How does a small protein hold on to a surface that is both acidic and oily? The target, a response regulator from Alphaproteobacteria, presents a helix on which leucines lie among negatively charged side chains. A binder must cover the former without stranding the latter away from water or a partner.

Target: MKVLVLEDDELLASLLAEELSEAGYEVLGPAETVAGAFGIIAQGQMPDLALVDIRLRYGSRGTEFVKEARERFDFPCIFVSAEASEAFLHRHLALGYIGKPYPPAHIVECVAMAEEMIEGRQPERIPEGFHLFA

Starting binder, 65 residues: SIFFEFYLALADKDFDRARQILKDIEKSKDKKLRALYRIGKVVLKKGGKVETYERAVELARDEIN

Folding the sequences together gives this model.
């Protein structure tokens, strides 16, 4: 499964990518900007799932990426957010959100749950720190 | 601790030693050593700076404790 990571903290993004790669997922990017994330897709690297930090550098918002991606593509998204209210305002755009701060190892559990949902199965449990919409 | 051993290898710019430490723990199933392995790989790829290592350890603090 191909997972796009949109996270502007380059070191954190690299650590998340290493966690996901060790678990057997293919990581696209990571991208630091909305433009960078769309650039990856434009190069022919279509994600199966996007993990998107809502707040990005220079006032940019990951919700901008998700809004446009939902209009143009079919892959689901998961938000990463320090503020539950901001994720909830955009709840129609994502499967759910992961609250900050979070243990990076929990990303693997969250992605595994999303993979089950994409394949049409009901997940056996909701990982701690994950907040499912719907 | 082995985390401090890795720190010293980076501080000395002894990247052969740093890589050997990671090789020694590569197959470990211990969660803390797995975290060090992942952190160490990322840090060495980014130039092996002590500052980067310290920040990576801080970001992964919950995995290490």
């Amino acid at each position: 499964m191909k997972v796009l990571v949109l996270e502007d903290d380059e070191l954190l993004a690299s650590l998340l990518a290493e966690e996901l790669s060790e678990a057997g997922y293919e990581v696209l990017g990571p991208a630091e900007t909305v433009a960078g994330a769309f650039g990856i897709i434009a190069q022919g690297q279509m994600p199966d799932l996007a993990l998107v930090d809502i707040r990005l550098r220079y006032g940019s918002r990951g919700t901008e990426f998700v809004k446009e991606a939902r209009e143009r593509f079919d892959f689901p998204c998961i938000f990463v957010s320090a503020e539950a209210s901001e994720a909830f305002l955009h709840r129609h755009l994502a499967l759910g959100y992961i609250g900050k701060p979070y243990p990076p190892a929990h990303i693997v559990e969250c992605v595994a749950m999303a993979e089950e949902m994409i394949e049409g199965r009901q997940p056996e449990r909701i990982p701690e720190g994950f907040h499912l919409f719907a | 601790s082995i985390f401090f051993e890795f720190y010293l290898a980076l501080a000395d710019k002894d990247f052969d030693r740093a890589r050997q430490i990671l090789k020694d723990i590569e197959k470990s199933k211990d969660k803390k050593l797995r975290a060090l392995y992942r952190i160490g790989k990322v840090v060495l790829k980014k130039g092996g700076k002590v500052e980067t290592y310290e920040r990576a350890v801080e970001l992964a603090r919950d995995e290490i404790n």

All structures and outcomes here are unverified predictions from a computational model.

Binder helices 3 and 4 face the target's D9 to E22 stretch and a patch around its P103. Every change is made in the binder, and each mutant is built from and compared with the best design so far, called the template.

Will the target be bound less tightly after R to Q at position 55 and D to E at position 62?

Result: Yes, much less tightly, the model predicts. On helix 4, R55 forms a salt bridge with target D9 and rests against L11, while D62 touches target P103. Glutamine gives up the positive charge, a plausible cost, but the mutant has no reliable placement from which to read new contacts.

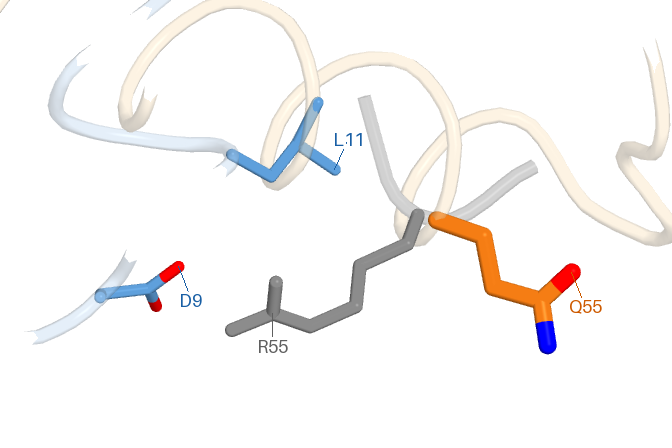
R to Q at position 55, overlaid on the template's pose near D9 and L11, with the old side chain gray, the new one orange and target residues blue. Only one of the repeated predictions is pictured each time, with dashes for its possible hydrogen bonds; the description keeps to bonds found in a majority of the models.

Do K to H at position 46 and R to H at position 55 help or hurt?

Result: They are predicted to hurt. K46, on helix 3, pairs with target E10, touches L11 and hydrogen-bonds to S14. Shorter, mostly neutral histidine probably sustains neither this salt bridge nor that of R55, though the mutant's pose is uncertain.

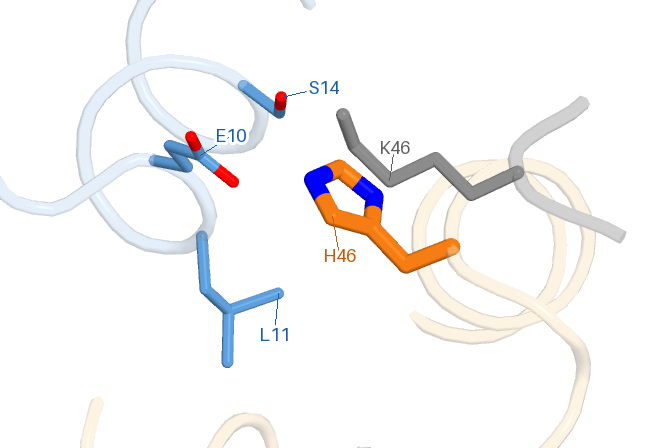
K to H at position 46, near target E10, L11 and S14.

Could K to L at position 46, A to M at position 56 and E to F at position 63 weaken the interaction?

Result: Yes, they likely weaken it greatly. On helix 4, A56 sits against target L11, and E63 hydrogen-bonds to the backbone of target A105 while lying near the like-charged E19. With three changes and no dependable pose, the cause cannot be singled out.

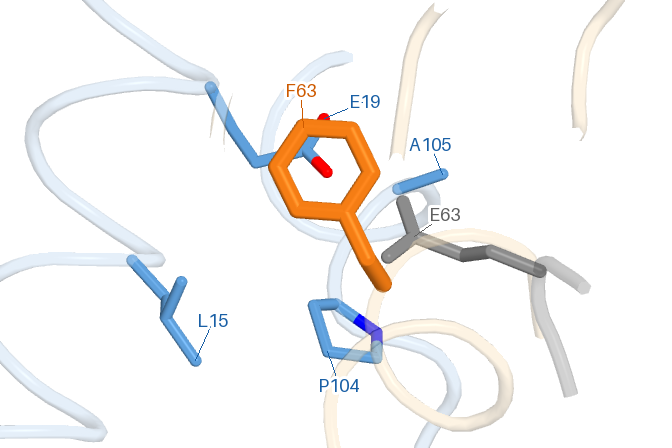
E to F at position 63, overlaid near target L15, E19, P104 and A105.

Will binding be looser after R to K at position 38 and A to R at position 56?

Result: Yes, much looser in the prediction, with no settled pose. R38, on helix 3, lies across target E18 and bridges E19 and E22. Lysine keeps the charge but lacks arginine's broad tip, while the new R56 puts bulk and charge beside a target leucine. Either could matter.

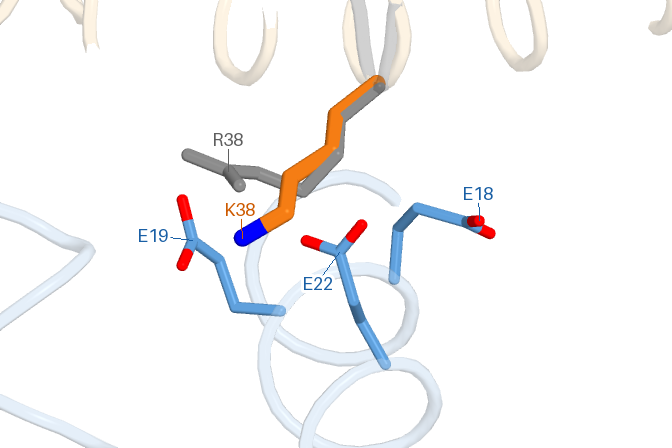
R to K at position 38, overlaid near target E18, E19 and E22.

Do R to K at position 34 and R to E at position 55 help or hurt?

Result: They are expected to hurt badly. R34, on helix 3, pairs with target E22. The mutant cannot be placed reliably, but an acid at position 55 would presumably repel target D9.

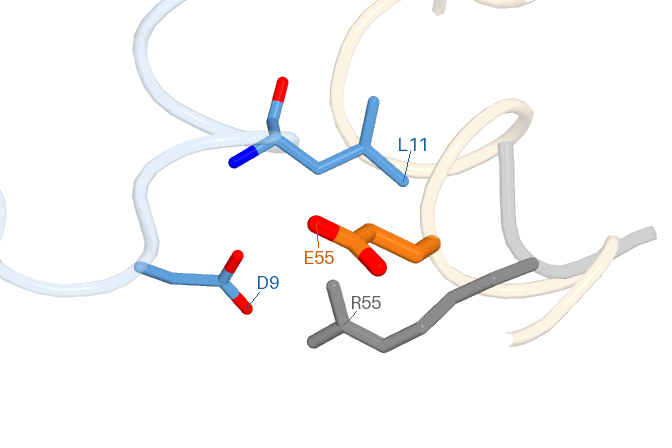
R to E at position 55, overlaid near target D9 and L11.

Could T to V at position 52, R to A at position 55 and D to E at position 62 weaken the interaction?

Result: Yes, they likely do. T52, on helix 4, touches target L11, which valine could in principle do too. Alanine, however, cannot replace the salt bridge to target D9. The pose is too uncertain to divide the blame.

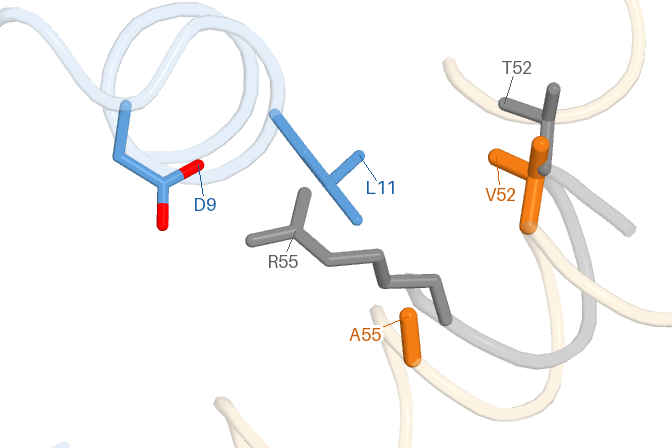
R to A at position 55 and T to V at position 52, near target D9 and L11.

Will the target be held less tightly after A to P at position 56?

Result: Yes, far less tightly by prediction, and no clear pose emerges. Proline lacks the backbone hydrogen a helix needs, so it probably distorts helix 4 just where alanine meets target L11.

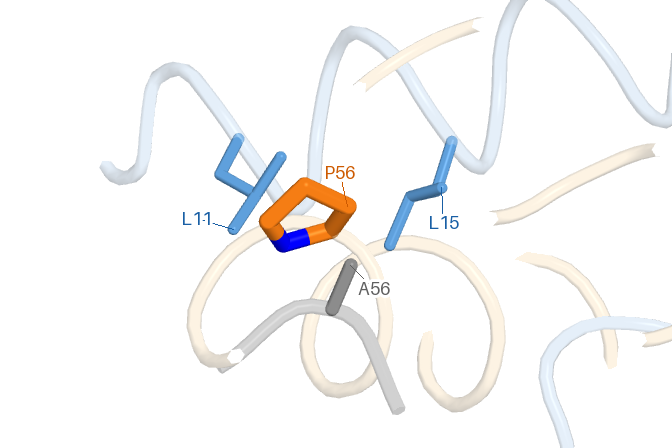
A to P at position 56, overlaid near target L11 and L15.

Do T to Y at position 52, R to K at position 55 and A to V at position 56 help or hurt?

Result: The model says they hurt greatly, leaving the pose unresolved. All three original residues touch target L11. Lysine preserves the charge, but tyrosine and valine add bulk and may crowd that leucine.

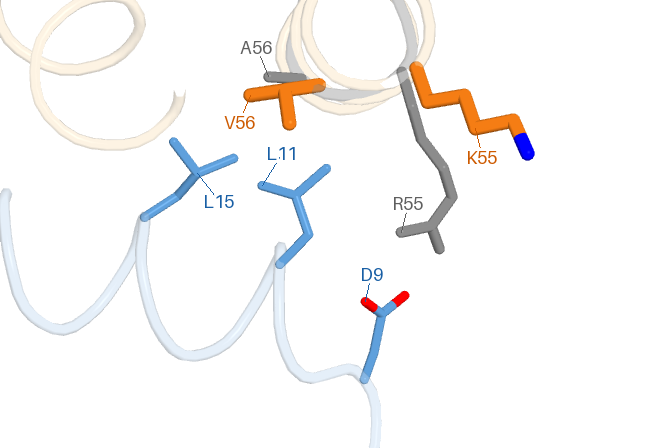
R to K at position 55 and A to V at position 56, overlaid near target D9, L11 and L15.

Could R to K at position 34 and V to L at position 42 weaken the interaction?

Result: Yes, a large loss is likely. V42, on helix 3, nestles against target S14, L15 and E18. Leucine may be too long there, or lysine may pair less well with target E22; the doubtful pose cannot tell us which.

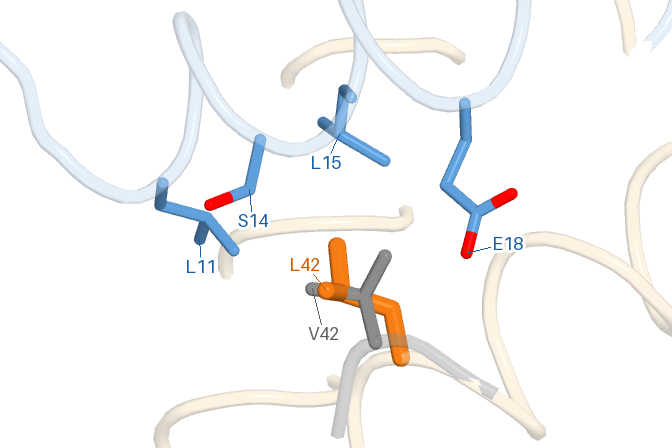
V to L at position 42, near target L11, S14, L15 and E18.

Will binding be looser after R to F at position 55, L to W at position 59 and E to L at position 63?

Result: Yes, it is predicted to be looser. L59, on helix 4, covers target L11, L12 and L15. Tryptophan may overfill that space, and phenylalanine cannot form a salt bridge with target D9, but no trustworthy pose confirms either idea.

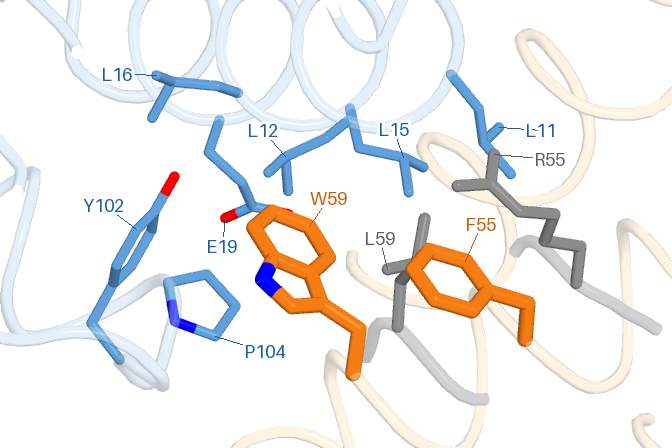
L to W at position 59 and R to F at position 55, near target L11, L12, L15 and P104.

Do F to Y at position 15, K to N at position 27 and A to M at position 60 help or hurt?

Result: They are predicted to help, and this mutant becomes the template. Binder positions 15 (helix 2) and 27 (a loop) make no lasting target contact before or after. Neither does A60, but methionine reaches from helix 4 to target L15, E19 and P104, while E63 loses its hydrogen bond to target A105. The flexible, oily methionine plausibly fills a gap, although it is not tested alone.

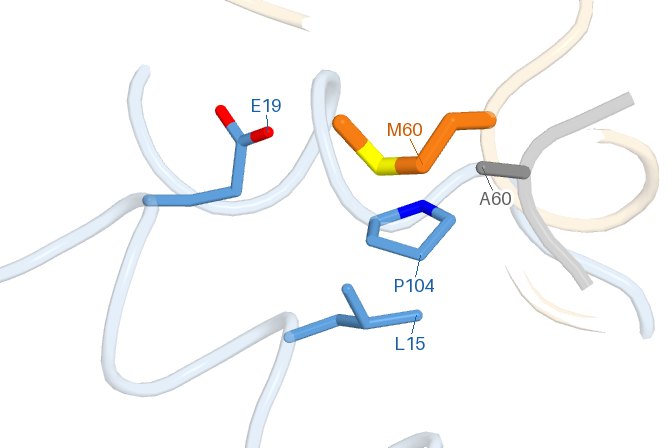
A to M at position 60, near target L15, E19 and P104.

Could R to M at position 38, K to I at position 41 and V to I at position 42 weaken the interaction?

Result: Yes, probably by a lot. On helix 3, M38 still lies against target E18, E19 and E22 but forms no salt bridges. K41 pairs with target E18, whereas I41 makes no steady contact. I42 keeps valine's partners, and A56 loses a contact with target L15. Covering acids without balancing their charge seems the main cost.

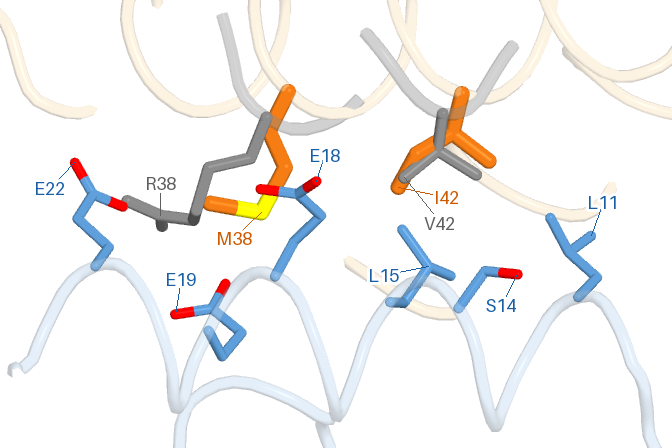
R to M at position 38 and V to I at position 42, near target S14, L15, E18, E19 and E22.

Will the target be bound less tightly after A to W at position 56?

Result: Yes, much less tightly in the model, which finds no convincing pose. The template's alanine fits against target L11 and L15, apparently with little room to spare.

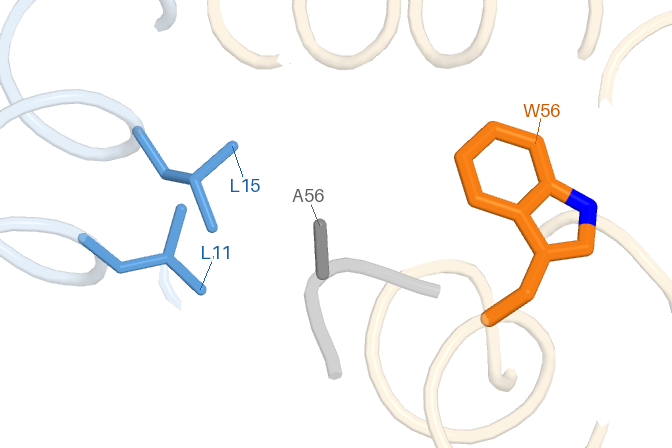
A to W at position 56, overlaid near target L11 and L15.

Does K to L at position 46 help or hurt?

Result: It is predicted to help, and is carried forward. Leucine gives up the salt bridge to target E10 and the hydrogen bond to S14 but still packs against E10 and L11. Elsewhere, A56 loses target L15 and D62 eases off target P103. Fewer contacts do not explain a gain; perhaps leucine shields target L11 better. The earlier loss with this same change probably reflects its companions or the older template.

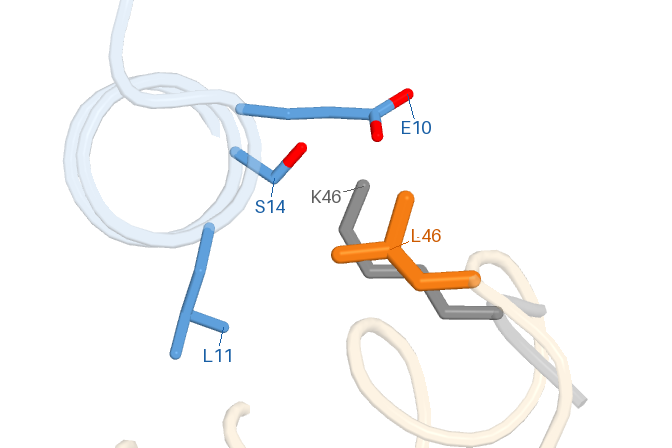
K to L at position 46, near target E10, L11 and S14.

Could L to I at position 46, A to V at position 56 and D to V at position 62 weaken the interaction?

Result: Yes, likely severely, and the pose becomes uncertain. L46 and A56 flank target L11, while D62 only grazes target P103. All three replacements branch close to the backbone, which suits helices poorly, and position 56 grows again.

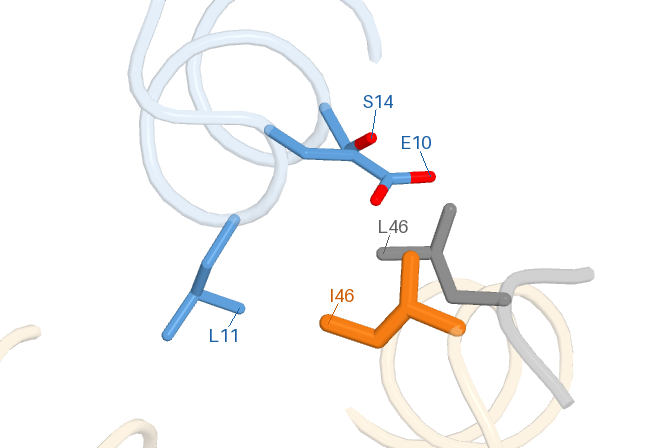
L to I at position 46, near target E10, L11 and S14.

Will binding be looser after I to V at position 25 and E to R at position 63?

Result: No, it is predicted to be tighter, making this the new template. Position 25, on helix 2, has no steady target contact either way. R63 keeps glutamate's contact with target A105 and adds a salt bridge to E19. R38 trades its bridge to target E22 for one to E18 and stops packing against E19. The charge reversal is the likelier cause, though it is not isolated.

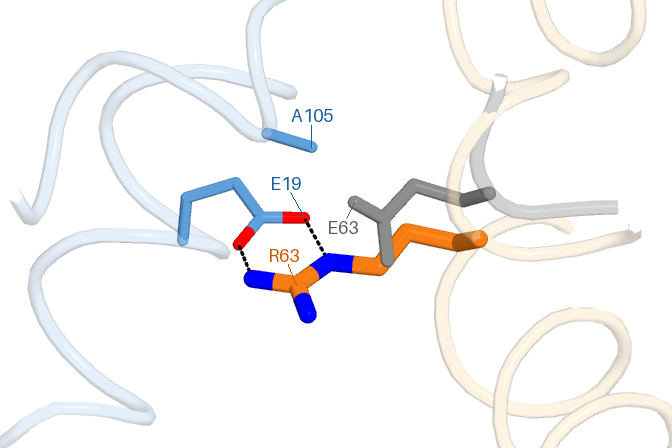
E to R at position 63, near target E19 and A105.

Does Q to E at position 20 help or hurt?

Result: Neither, by prediction, so the template stays. Neither side chain makes lasting contact with the target from this spot on helix 2.

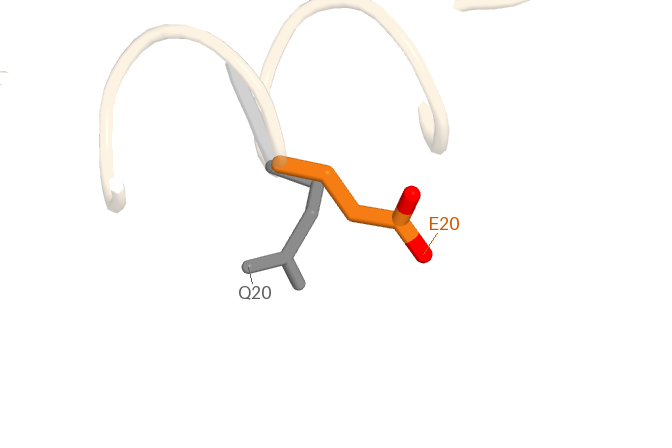
Q to E at position 20, with no target residue close enough to draw.

Could K to Y at position 41 weaken the interaction?

Result: Yes, it likely does. Tyrosine rests against target E18 but loses lysine's salt bridge, and R38 shifts its own bridge from target E18 to E22. R63 gains a hydrogen bond to the backbone of target A105, which apparently cannot make up for leaving E18 unpaired.

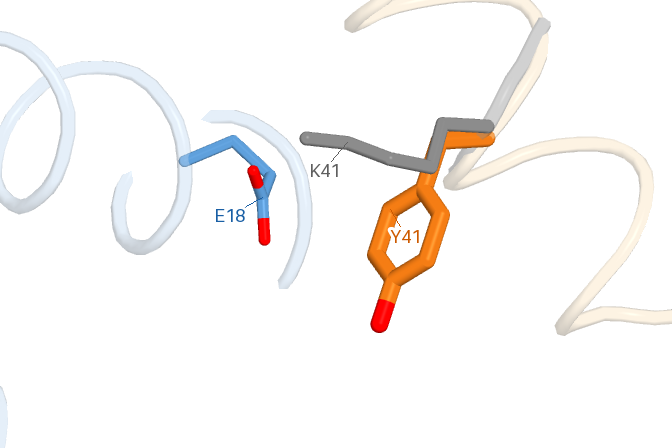
K to Y at position 41, near target E18.

The best design carries Y15, V25, N27, L46, M60 and R63. It is predicted to bind far better than the starting binder, with a confidently modelled interface.

Final binder: SIFFEFYLALADKDYDRARQILKDVENSKDKKLRALYRIGKVVLKLGGKVETYERAVELMRDRIN

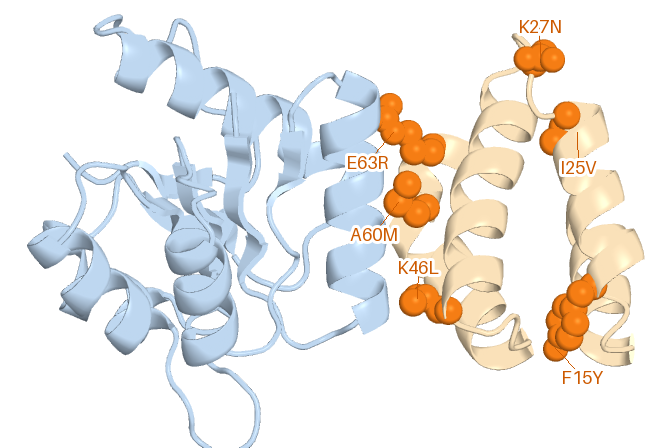
The final complex, with the target pale blue, the binder pale orange and the changed side chains as orange spheres.

What, then, does this target want? The predictions favor an oily center bordered by positive charge. Binder V42, L46, T52, A56, L59 and M60 cover target L11 and L15, with L59 and M60 extending to P104 and D62 meeting target P103 and H106. Around them, binder R55 pairs with target D9, K41 with E18, R38 with E18 and E19, R63 with E19, and R34 with E22. Target E10 is the exception, since leucine at position 46 fares better than its lysine partner.

The predictions argue against proline or anything bulkier than alanine at position 56, and against uncharged replacements for K41. Mutants that replace R38 or R55, or enlarge V42 or L59, also fare worse, though always alongside other changes.